Editing a nanobody against 3-oxoadipate CoA-transferase subunit A

The target is subunit A of a bacterial 3-oxoadipate CoA-transferase.

Target sequence: MKDKTCANVEEALRGVESGAVIFVGGFGGSGIPARLLAGLLAKRDVNDLTLINNNAGAGETSFLALVACGRVSRIVCSYPRMPGNDVIRQRVQAGSLAVEVMPQGTLVERIRAGGAGMGPFYSPTGYGTPLAEGRETRVFGGRGYVLEQPLRADFAFIRAHRADPLGNLVYRRAQRNFGPVMCMAARSTIVEVDEIVPSGALDPDTIVTPSLFVHRLLGNPQ

Starting nanobody sequence: QVQLQESGGGLVQPGGSLRLSCAASGRISSSDQVSWFRQAPGKEREFVAVAISGGIFTFYADSVQGRFTVSRDDAKNTVYLQMNSLKPEDTAVYYCAIIKLGGTPSNKHYWGQGTQVTVSA

The site centers on the target strand from A98 to V101. Around it lie nonpolar P80, V92, P130 and L131, and charged residues including R74, R110 and R135. The binder approaches with its three variable loops, CDR1 to CDR3, and part of its framework. Numbering is sequential along each chain, not an antibody scheme. Every structure, gain, loss and neutral result here is computed rather than measured.

Each mutant is compared with its parent, the best design so far. The first changes F to L at position 57 in CDR2, where the ring touches target P80 and V101. Predicted affinity rises sharply, and this becomes the parent. Leucine keeps only P80, and binder I52 also loses target V101. A smaller side chain may fit more comfortably, though the contacts alone do not explain the gain.

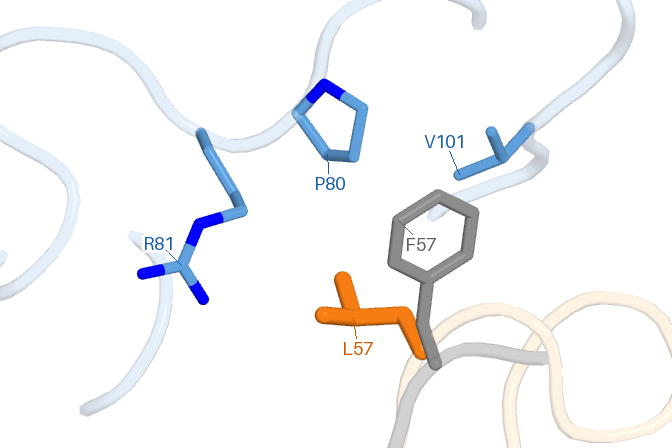
F to L at position 57 near target P80, R81 and V101, with the old side chain gray, the new one orange and target residues blue. Only one of the repeated predictions is pictured each time, with dashes for its possible hydrogen bonds; the description keeps to bonds found in a majority of the models.

Next come I to M at position 99 and P to L at position 105, CDR3 residues touching target A98 and V21, respectively. The pair is predicted to weaken binding and is dropped. Methionine adds target L97, but leucine finds no steady partner, and binder T104 loses its backbone hydrogen bond to target R74. Either edit could be shifting the loop.

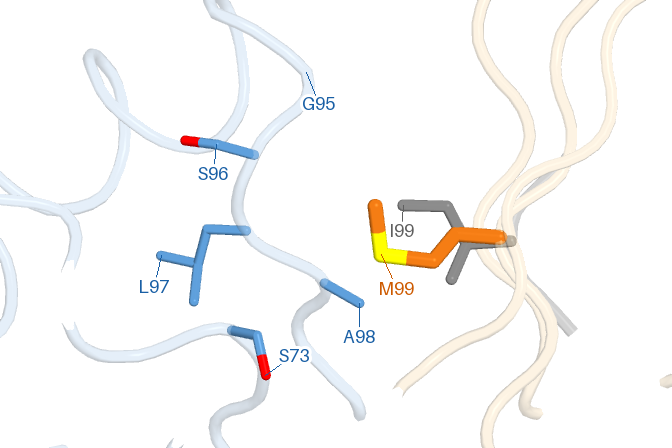
I to M at position 99, near target S73, L97 and A98.

Another mutant changes I to L at position 99, against target A98. Predicted affinity falls steeply, so isoleucine stays. Leucine still reaches A98, but binder T104 and P105 lose target R74 and V21. Isoleucine's branch near the backbone may help position CDR3, and both leucine and methionine lack it.

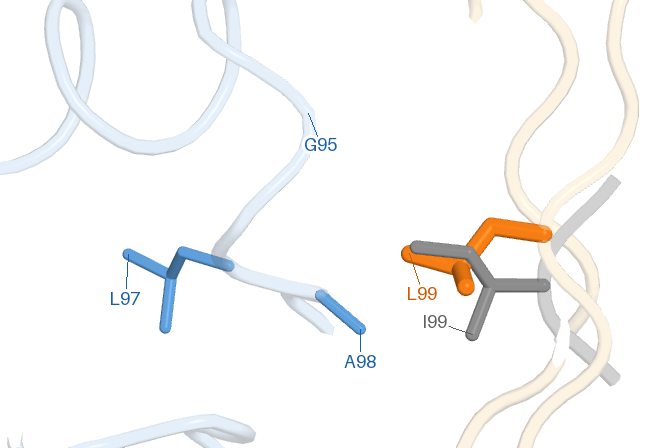
I to L at position 99, near target G95, L97 and A98.

L to F at position 57, beside target P80, is paired with T to A at position 104, whose backbone bonds to target R74. This is predicted to destabilize the complex greatly and is discarded. The ring regains target V101, but alanine only grazes R74, and binder Y60 loses its bond to target R89. The result fits the earlier preference for leucine, although alanine may contribute.

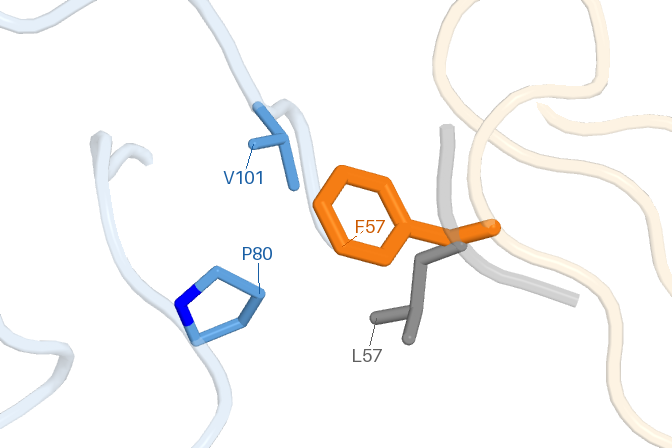
L to F at position 57, near target P80 and V101.

In CDR2, I to P at position 56 replaces a side chain resting on target L131. Predicted affinity falls, and the parent stands. Proline makes no lasting contact, and binder Q33 and T104 lose hydrogen bonds, although binder G102 gains bonds to target E100 and R110. Lost nonpolar contact and a constrained backbone are both plausible costs.

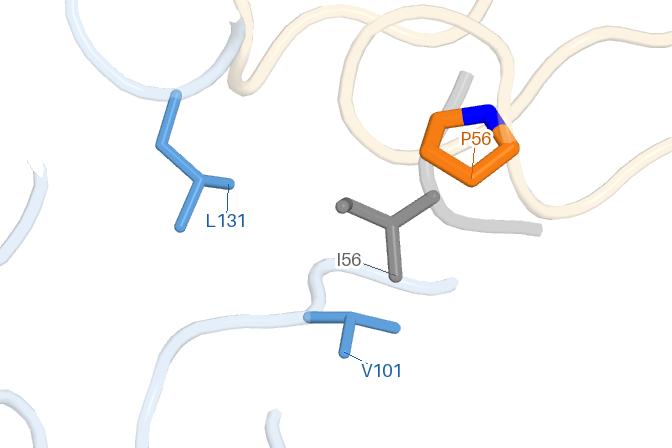
I to P at position 56, near target V101 and L131.

The next mutant combines S to V at position 53, L to F at position 57 and G to E at position 102. Serine bonds to the backbone of target V101, leucine touches target P80, and glycine grazes target R74. Binding is predicted to weaken greatly, and none is kept. No reliable bound arrangement emerges. Valine cannot replace serine's hydroxyl bond, and phenylalanine is already disfavored, but their shares are unknown.

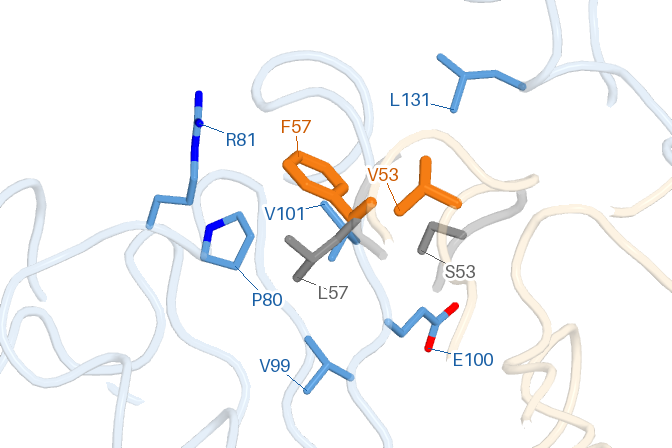
S to V at position 53 and L to F at position 57, near target P80, V101 and L131.

I to V at position 56, against target L131, now accompanies G to E at position 102, near target R74. These edits are predicted to strengthen binding, and both carry forward. Valine preserves the L131 contact, glutamate has no steady partner, and binder N107 gains a hydrogen bond to target R74. Negative charge may suit this arginine-rich area, but neither edit is isolated.

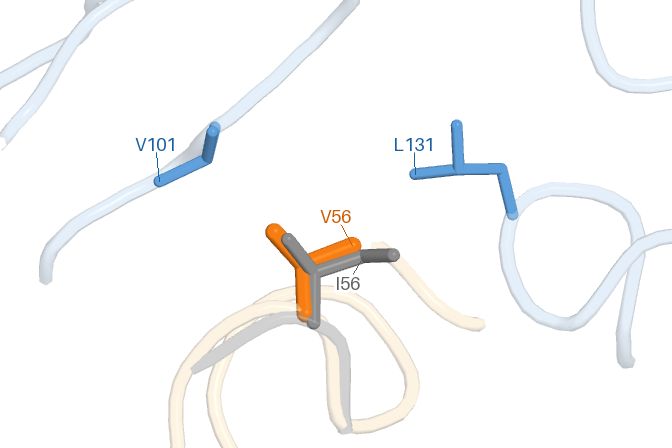
I to V at position 56, near target V101 and L131.

R to E at position 27 comes with V to A at position 56. Arginine bonds to the backbone of target G134, while valine touches target L131. Predicted affinity is about level, so the parent stays. Glutamate only brushes G134, and alanine retains L131. New hydrogen bonds from binder S30 and S31 to target arginines may offset the lost one.

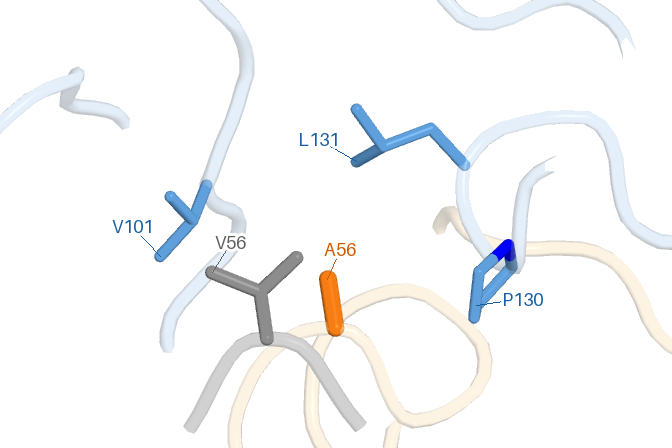
V to A at position 56, near target V101, P130 and L131.

In CDR1, S to R at position 31 replaces a residue that scarcely reaches target E100. Predicted binding hardly changes, and the edit is set aside. Arginine lies against target E100, M102 and R135 and forms a salt bridge with E148. Repulsion from target R110 and R135 may cancel those gains.

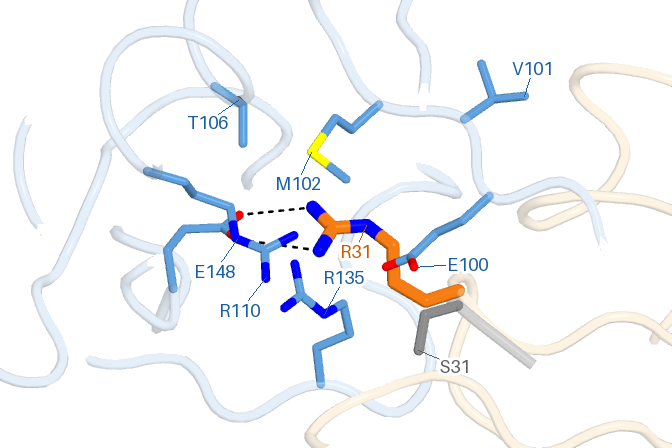
S to R at position 31, near target E100, M102, R110, R135 and E148.

S to R at position 31 returns with G to D at position 103 and P to E at position 105. Serine grazes target E100, glycine has no steady partner, and proline brushes target V21, T50 and R74. The combination is predicted to stabilize the complex and becomes the parent. Binder R31 now forms a salt bridge with target E100, and binder D103 with target R110. The backbones of binder E102 and E105 bond to target R74. Some like charges remain close, but complementary pairing may outweigh them. Since arginine alone is neutral, the gain seems to need at least one CDR3 edit.

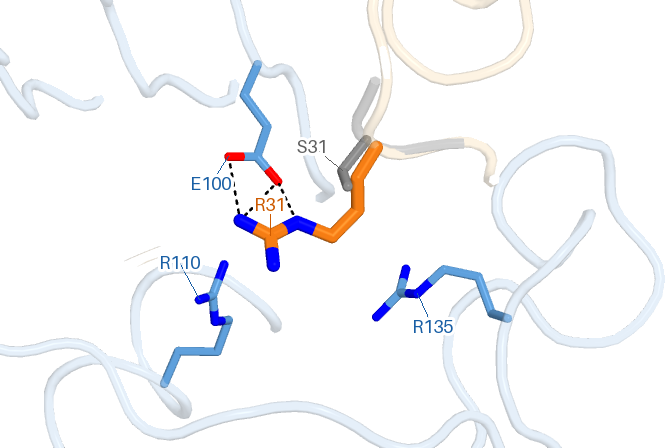
S to R at position 31, near target E100, R110 and R135.

S to P at position 106 alters a residue lightly touching target D48 and R74. Predicted affinity drops, and serine stays. Proline only brushes target S73, and the backbone bond to target R74 passes from binder E102 to L101, suggesting a less favorable loop shape.

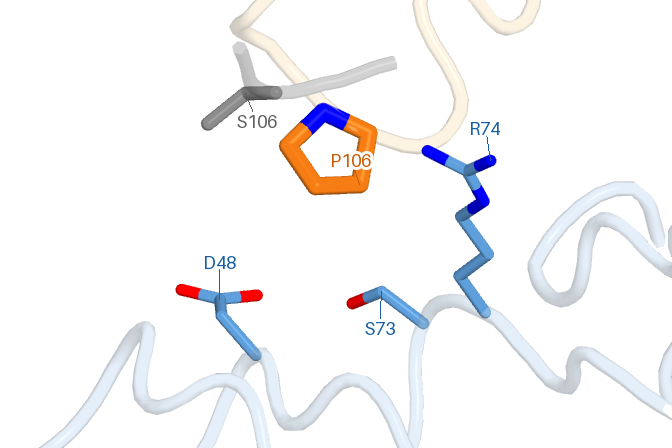
S to P at position 106, near target D48, S73 and R74.

Next is S to R at position 30, where serine bonds to the backbones of target L131 and E133. The predicted effect is neutral, and the parent remains. Arginine still touches L131 but bonds to the backbone of target P130 instead, perhaps an even trade.

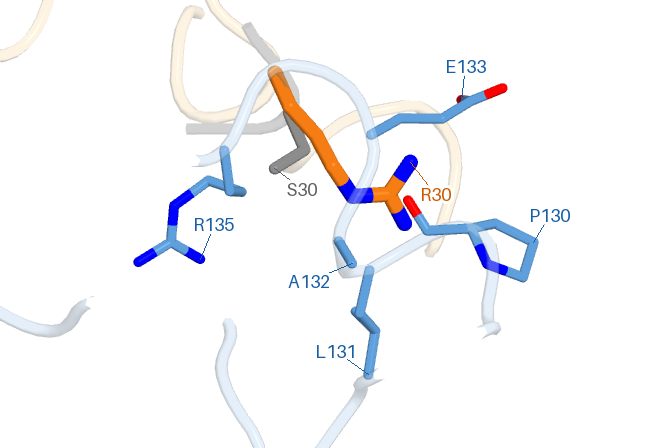
S to R at position 30, near target P130, L131 and E133.

S to E at position 29 changes a residue resting against target G134. Predicted affinity holds steady, and the edit is not kept. Glutamate has no lasting partner, suggesting that the G134 contact matters little.

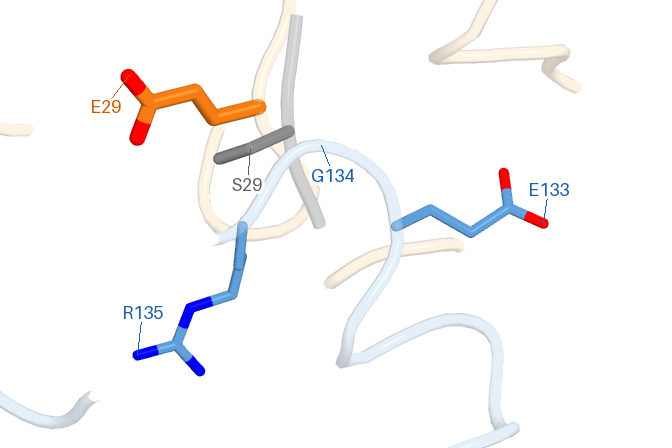
S to E at position 29, near target E133, G134 and R135.

A CDR1 mutant combines S to M at position 30, R to L at position 31 and Q to Y at position 33. Serine bonds to target L131 and E133, arginine pairs with target E100, and glutamine bonds to the backbones of target L97 and V99. Predicted affinity falls sharply, and the mutant is dropped. Its placement on the target is uncertain. Losing these polar interactions together is a likely cause, with no single edit identifiable.

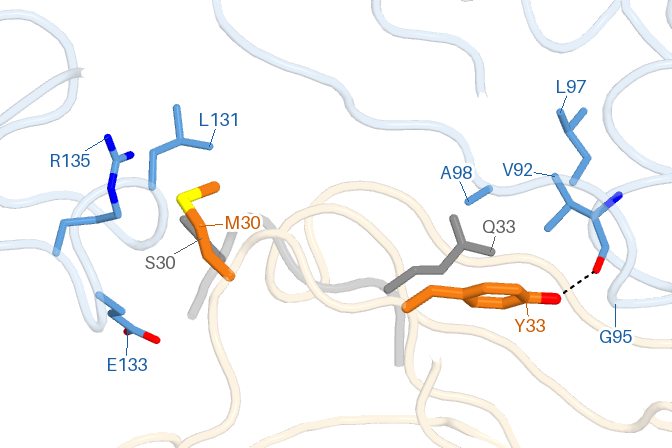
Q to Y at position 33 and S to M at position 30, near target L97, A98, L131 and E133.

Another mutant joins S to E at position 29, G to A at position 54, E to S at position 102 and T to G at position 104. In order, the old residues touch target G134, graze target P130, bond through the backbone to target R74, and lack a steady partner. Binding is predicted to strengthen, and all carry forward. Alanine meets target P130 and L131, serine keeps the R74 bond, and binder E29 and G104 make no steady contact. Binder S106 gains a bond to target D48. Alanine's methyl plausibly suits the nonpolar patch, though its effect is not isolated.

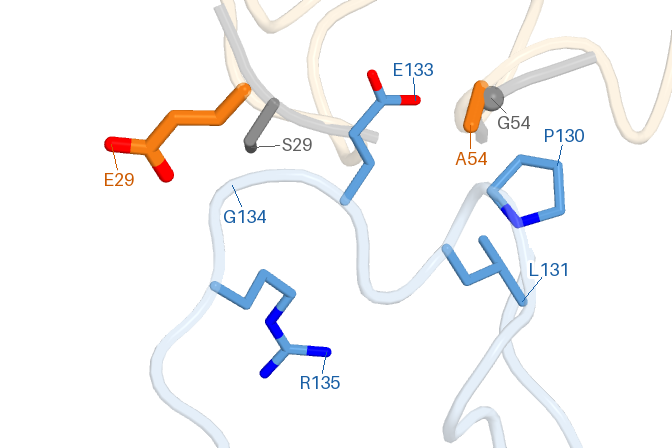
G to A at position 54 and S to E at position 29, near target P130, L131 and G134.

R to I at position 31, A to G at position 54 and S to G at position 102 alter residues engaging target E100, the P130 and L131 patch, and R74, respectively. They are predicted to destabilize the complex greatly and are discarded. Isoleucine touches E100 without a salt bridge, binder G54 only grazes P130, and binder G102 keeps its backbone bond. The missing charge and methyl are both reasonable suspects.

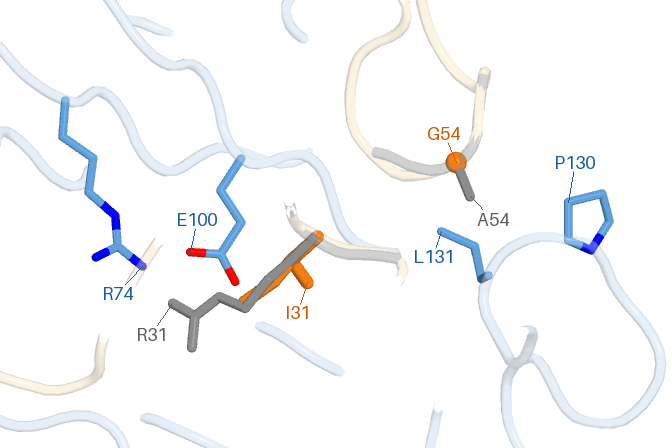
R to I at position 31 and A to G at position 54, near target R74, E100, P130 and L131.

S to T at position 30 modifies a residue bonded to the backbone of target L131. Predicted affinity is essentially unchanged, and serine stays. Threonine touches target E133 instead, again suggesting that this position can exchange partners.

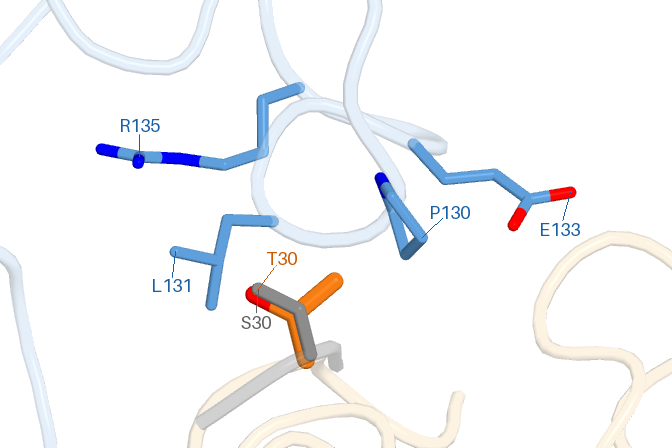
S to T at position 30, near target P130, L131, E133 and R135.

The best design carries E29, R31, A54, V56, L57, S102, D103, G104 and E105. It is predicted to bind far more strongly than the start, with a confidently modelled interface.

Final sequence: QVQLQESGGGLVQPGGSLRLSCAASGRIESRDQVSWFRQAPGKEREFVAVAISAGVLTFYADSVQGRFTVSRDDAKNTVYLQMNSLKPEDTAVYYCAIIKLSDGESNKHYWGQGTQVTVSA

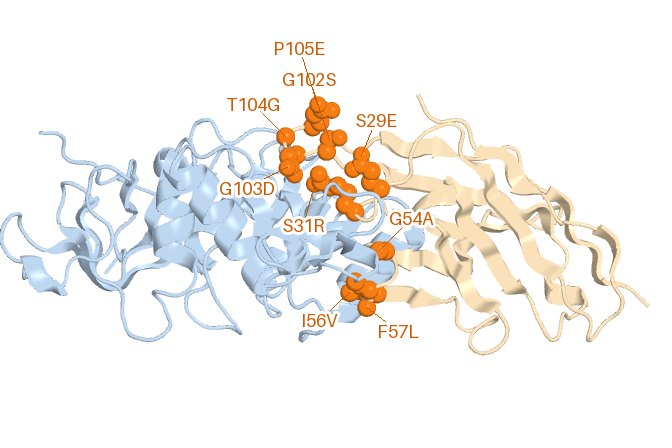
The final complex, with the target pale blue, the binder pale orange and side chains that differ from the start as orange spheres.

Against this target, the predictions favor modest nonpolar side chains in CDR2: leucine over phenylalanine at 57 beside target P80 and, on evidence from combined edits, alanine at 54 and valine at 56 beside target L131. Along the central strand, they favor isoleucine at 99 against target A98, with binder Q33 and S53 supplying hydrogen bonds to the target backbone. They also favor complementary charges introduced together, binder R31 facing target E100 and binder D103 facing target R110, while the CDR3 backbone engages target R74. Binder positions 29 and 30 appear tolerant. The predictions argue against proline at 56 or 106, leucine at 99, and combinations that put greasy or bulky residues at the polar positions 31, 33 and 53.